Substitutions in a minibinder against a Hymenobacter DUF4259 protein

The target was a DUF4259 domain-containing protein from Hymenobacter.

Target sequence: MAAWGPYNFDNDDATNFAGDFMNTGSEVMLLEALVAAAEEEAHVEAETALPALAAAEIVAAWRGHPGTDFLPGLLPMVQRLDISDDEELVELAQQAVEAILKDSEPRDMWTENKQLDTWEAAQKDLLARLDAEPNP

Starting binder sequence: SQQLEQQIEADERKDEEIKRRVMKILKKLRASGKELEKALAFLREFLRRRRERQRRFRRLRQQ

All structures and outcomes here reflect how a structure prediction model saw the interface, and none was measured in a laboratory.

The first mutant of the starting template combined Phe42Leu and Arg53Ile, and it was predicted to diminish binding sharply. Both positions lay in the binder's second helix, where Phe42 had rested against target Glu32 and Val35, and Arg53 had formed a salt bridge with target Glu40. The mutant could not be placed reliably on the target. A smaller hydrophobic side chain, a lost charge or both could have been responsible.

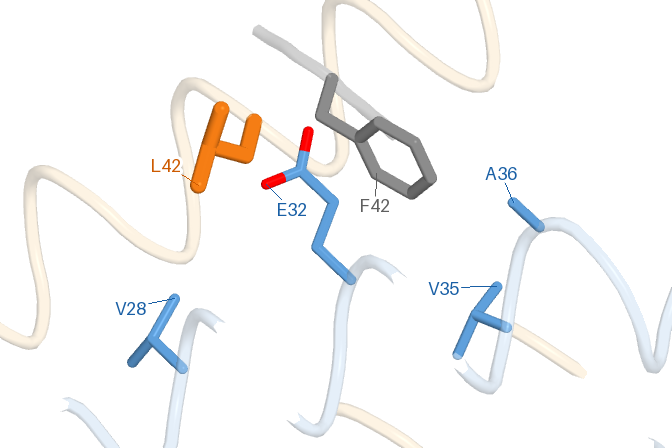
Phe42Leu near target Val28, Glu32, Val35 and Ala36, with the old side chain in gray, the new one in orange and target residues in blue. Throughout, dashed lines are the polar contacts of just the one model drawn; some don't hold up in repeat predictions, and the text doesn't count them.

Glu35Asp with Phe46Ile was computed to be highly unfavorable. In the template's second helix, Glu35 hydrogen-bonded to target Ser26 and touched target Val28, while Phe46 covered target Ala36 and Glu39. No dependable binding mode emerged. Aspartate keeps the charge of glutamate but is shorter, and isoleucine lacks the broad ring of phenylalanine, so either may have fallen short of its partners.

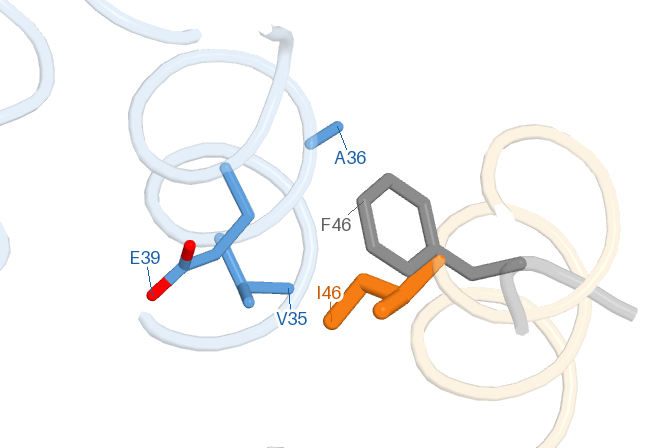
Phe46Ile laid onto the template's pose, beside target Val35, Ala36 and Glu39.

With Leu29Val and Ala31Ile, predicted affinity was essentially unchanged. Val29, in the first helix, kept leucine's contact with target Glu27, and Ile31, in the loop between the helices, settled against target Val28, which alanine had only grazed. Binder Lys28 gained hydrogen bonds to target Ser84 and contact with target Asp85, but binder Val22 lost touch with target Val35. The added contacts brought no clear net benefit, and the template was retained.

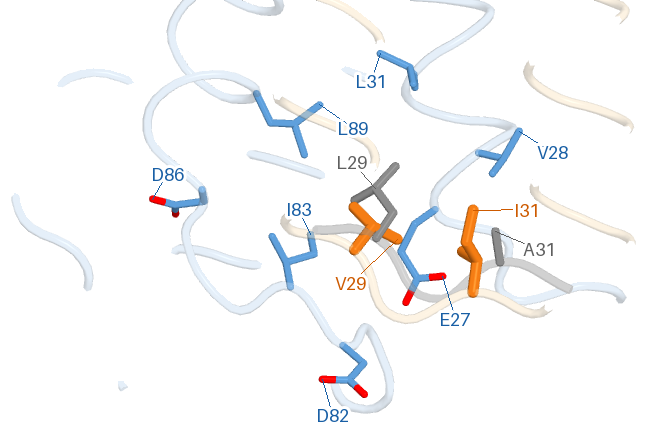
Leu29Val and Ala31Ile, with nearby target residues including Glu27, Val28, Leu31 and Leu89.

The pairing of Ala39Glu and Phe46Leu gave a much lower predicted affinity. Binder Ala39, in the second helix, had lain just within reach of target Val28 and Glu32, and the mutant's position on the target was uncertain. A new carboxylate near target Glu32 may have been repelled, and leucine may have covered target Ala36 and Glu39 less well than the Phe46 ring.

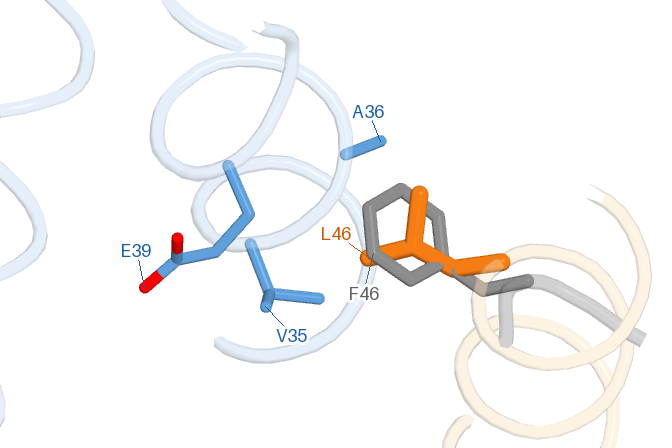
Phe46Leu superimposed on the template's pose, with target Val35, Ala36 and Glu39.

Ile18Gly and Lys24Met, both in the first helix, were together predicted to diminish binding greatly. Ile18 had leaned on target Glu39, and Lys24 had lain along target Glu88 and formed a salt bridge with it. The model found no convincing complex. Glycine removes the side chain and tends to destabilize helices, while methionine has roughly the reach of lysine without its charge, so either could have contributed.

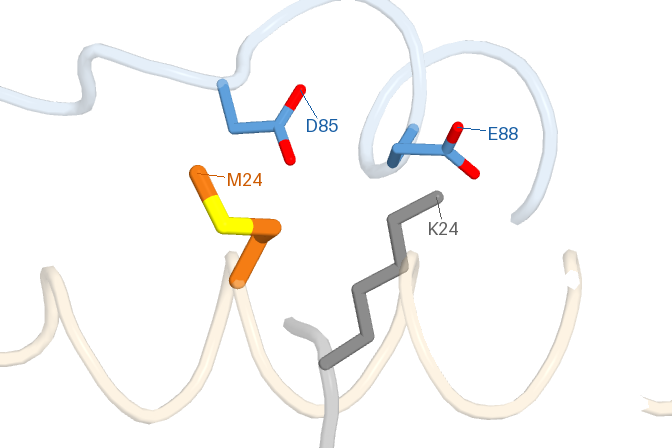
Lys24Met beside target Asp85 and Glu88.

At the same positions, Ile18Tyr and Lys24Tyr were computed to be strongly unfavorable. Again there was no reliable pose from which to read new contacts. Tyrosine may have been too bulky for the space Ile18 occupied beside target Glu39, and at position 24 it could not reproduce the salt bridge to target Glu88. That lost charge pair was common to this mutant and the previous one.

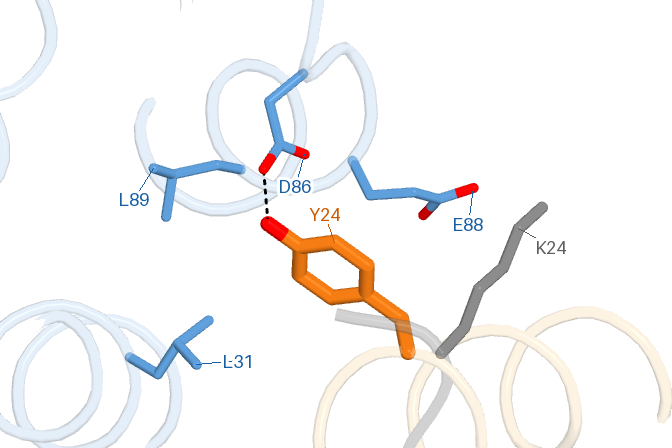
Lys24Tyr with target Leu31, Asp86, Glu88 and Leu89.

Predicted affinity was far lower for the mutant carrying Arg21Gln and Leu29Phe. From the first helix, Arg21 had made salt bridges to target Glu39 and Glu88, lain against target Leu92 and hydrogen-bonded to target Gln95. The mutant had no well-defined placement. Neutral glutamine could not have kept the salt bridges, and a rigid ring at position 29 may also have fitted poorly by target Glu27.

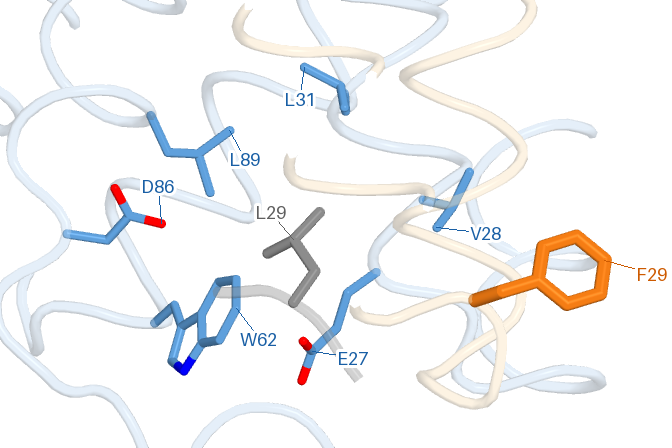
Leu29Phe laid onto the template's pose, among target residues including Glu27, Val28, Leu31 and Leu89.

Leu29Met with Glu45Arg was predicted to boost binding. Leu29 had touched only target Glu27, whereas Met29 also reached target Val28 and Leu89, suggesting that a long, flexible side chain suited this hydrophobic patch. Position 45, in the second helix, made no consistent target contact before or after, although trading a negative charge for a positive one may have helped near so acidic a surface. Their separate contributions were unknown, and both were carried forward in the new template.

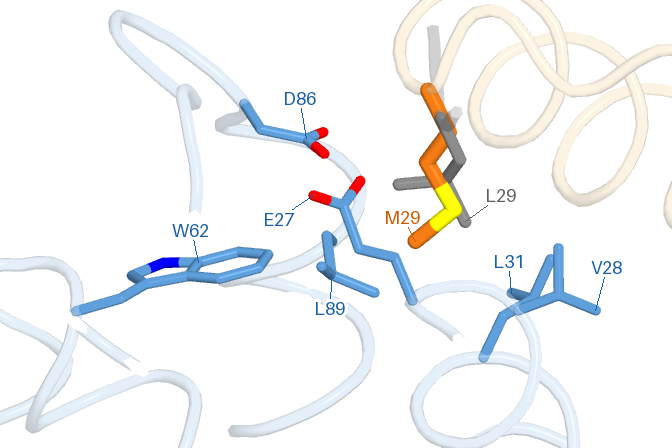
Leu29Met, with surrounding target residues including Glu27, Val28, Leu31 and Leu89.

Introducing Lys24Phe and Met29Thr into this template was computed to be very unfavorable. Phe24 still lay against target Glu88, but the salt bridge was gone. The shorter Thr29 kept target Glu27 while giving up target Val28 and Leu89, and binder Ile25 also lost contact with target Leu89. The result probably reflected the missing charge pair, the thinner hydrophobic packing or both.

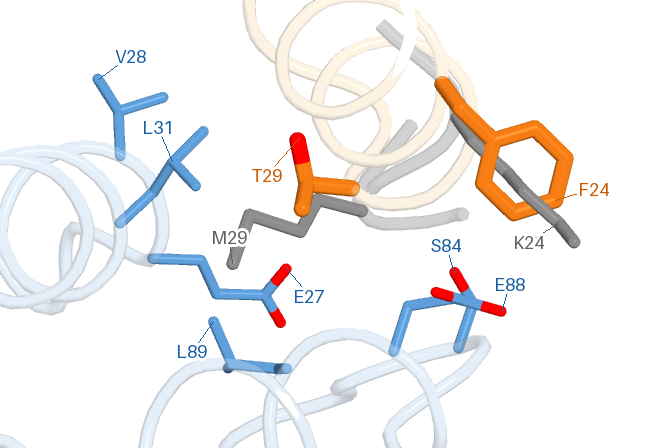
Met29Thr and Lys24Phe, with target residues including Glu27, Val28, Glu88 and Leu89.

Lys14Ser and Ile25Gln together led to a much lower predicted affinity. In the first helix, Lys14 had formed a salt bridge with target Glu39, and Ile25 had nestled among target Leu31, Glu88 and Leu89. The mutant could not be positioned with confidence. Serine is too short and uncharged to stand in for lysine, and glutamine would have put a polar amide against the target's leucines.

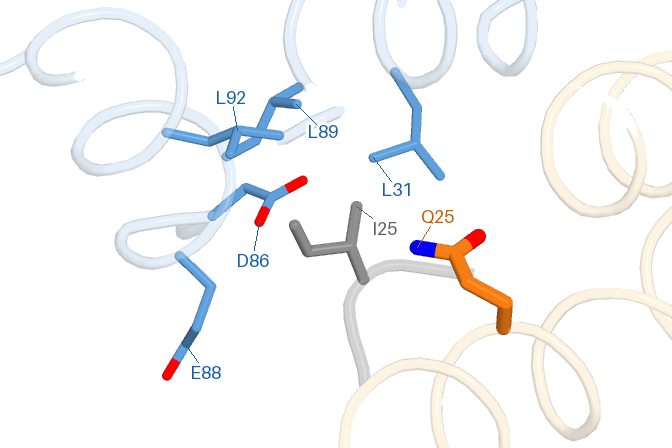
Ile25Gln superimposed on the template's pose, near target Leu31, Asp86, Glu88, Leu89 and Leu92.

Ala31Ile combined with Phe46Ile was predicted to diminish binding. Ile31 again met target Val28, and binder Lys28 again engaged target Ser84 and Asp85. Ile46, however, touched only target Val35, where phenylalanine had also spanned target Ala36 and Glu39. Binder Glu35 lost its contact with target Val28, and binder Gln54 its hydrogen bond to target Glu41. Since Ala31Ile had appeared earlier in a neutral mutant, the loss of the ring was the likelier cause, though it was never tested alone.

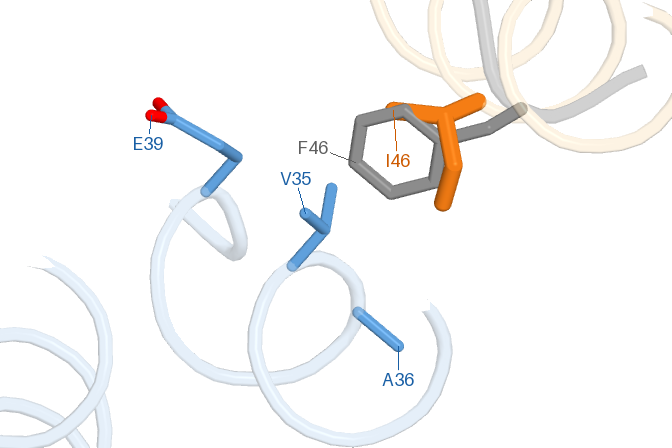
Phe46Ile beside target Val35, Ala36 and Glu39.

For Ile25Asn with Glu35Arg, the computed effect was severely unfavorable. No trustworthy pose was obtained. Asparagine, like glutamine before it, would have brought a polar group to the hydrophobic spot formed by target Leu31 and Leu89. Arginine at binder position 35 reversed the charge and lengthened the side chain, which may have disrupted the hydrogen bond to target Ser26.

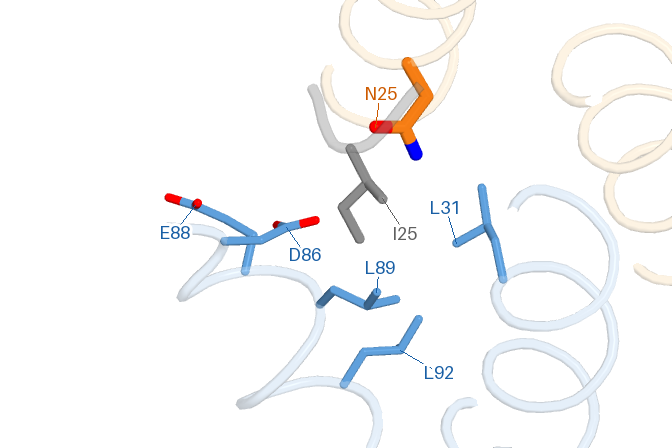
Ile25Asn laid onto the template's pose, with target Leu31, Asp86, Glu88, Leu89 and Leu92.

The mutant with Glu35Thr and Ala39Met was predicted to diminish binding drastically. Its placement was also unresolved. Threonine may have been too short to reach target Ser26 as glutamate had, and methionine may have crowded the gap between binder position 39 and target Val28 and Glu32. Aspartate, arginine and threonine at binder position 35 had now all accompanied large predicted losses, though always alongside another substitution.

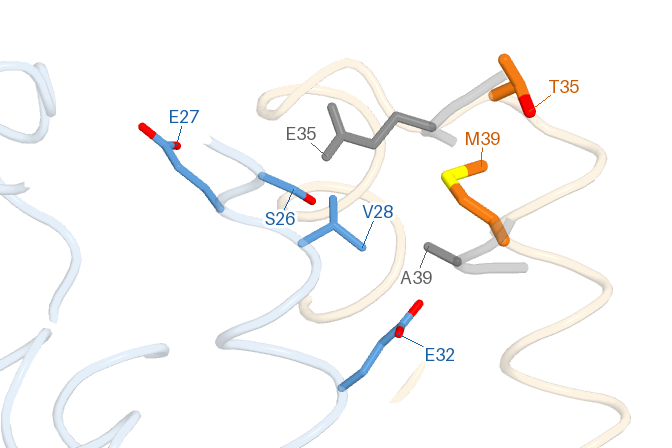
Glu35Thr and Ala39Met placed on the template's pose, by target Ser26, Glu27, Val28 and Glu32.

With Asp11Leu and Arg21Lys, predicted affinity was much higher. Asp11, in the first helix, had made no lasting target contact, whereas Leu11 rested against target Glu41 and removed a negative charge from its vicinity. Lys21 kept arginine's contacts with target Leu92 and Gln95, but its salt bridge went to target Glu91 instead of Glu39, and it lay along target Glu88 and Glu91.

The binder also shifted on the target. Its Lys14 exchanged the salt bridge to target Glu39 for packing against that residue and hydrogen bonds to the backbone of target Ala38 and Glu40. Binder Met29 lost contact with target Leu89, and binder Phe46 with target Glu39. The predicted gain may have come from this reseating as a whole and could not be assigned to either substitution. This mutant became the template.

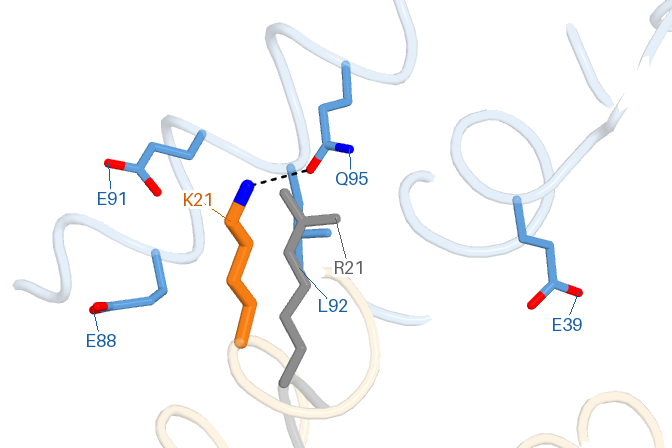
Arg21Lys among target Glu39, Glu88, Glu91, Leu92 and Gln95.

Ile18Ala and Arg45Glu, the latter restoring the starting residue, were computed to be highly unfavorable. In the shifted template, Ile18 sat against target Ala38, Glu39 and Leu92, and Arg45 formed a salt bridge with target Glu32. The mutant yielded no credible binding mode. Alanine would probably have left a gap, and glutamate would have faced a like charge.

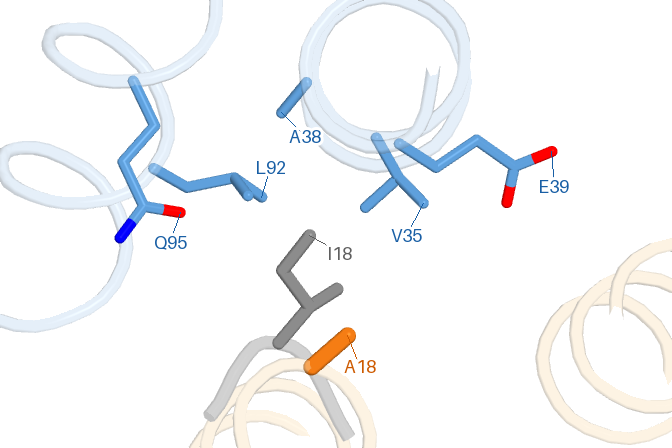
Ile18Ala with target Val35, Ala38, Glu39, Leu92 and Gln95.

Lys14Asn with Lys21His gave a lower predicted affinity. Asn14 kept the hydrogen bond to the backbone of target Ala38 but lost the contacts with target Glu39 and Glu40. His21 still touched target Glu88, Glu91 and Leu92 and gained a hydrogen bond to Glu88, but lacked the salt bridge to Glu91 and the hydrogen bond to Gln95. Binder Arg49 also lost its packing against target Glu39. Shorter, largely neutral side chains apparently replaced the lysines only in part.

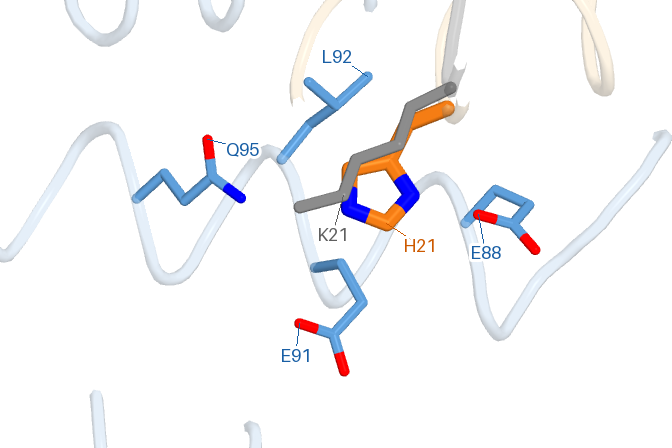
Lys21His near target Glu88, Glu91, Leu92 and Gln95.

The best design overall carried Asp11Leu, Arg21Lys, Leu29Met and Glu45Arg. Its interface was modelled with confidence, and its predicted affinity was far higher than that of the starting binder.

Final binder sequence: SQQLEQQIEALERKDEEIKRKVMKILKKMRASGKELEKALAFLRRFLRRRRERQRRFRRLRQQ

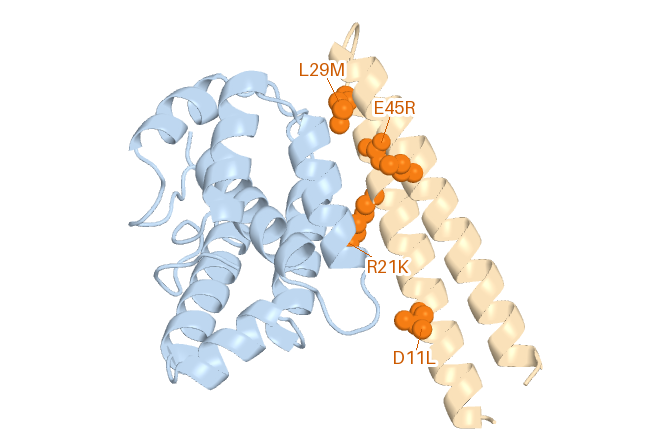
The final complex, with the target in pale blue, the binder in pale orange and the side chains that differ from the start as orange spheres.

Because substitutions came in pairs, preferences at single positions remained inferences. The predictions favored long, positively charged binder side chains facing the target's glutamates: Lys21 at Glu91, Lys24 at Glu88, Arg45 at Glu32, Arg49 and Arg53 at Glu39, and Arg56 at Glu41. Binder Lys14 reached the target backbone at Ala38 and Glu40, and binder Glu35 was an acidic exception, hydrogen-bonding to target Ser26 and the adjoining backbone.

They also favored well-fitted hydrophobic binder residues: Leu11 at target Glu41, Ile18 at target Ala38 and Leu92, Ile25 at target Leu31 and Leu89, Met29 at target Glu27 and Val28, and the Phe42 and Phe46 rings at target Val35. Changes to avoid, by these predictions, were removing the positive charge at binder positions 14, 21, 24 or 45, making position 25 or 29 polar, shrinking or greatly enlarging Ile18, enlarging Ala39, and replacing Glu35, Phe42 or Phe46.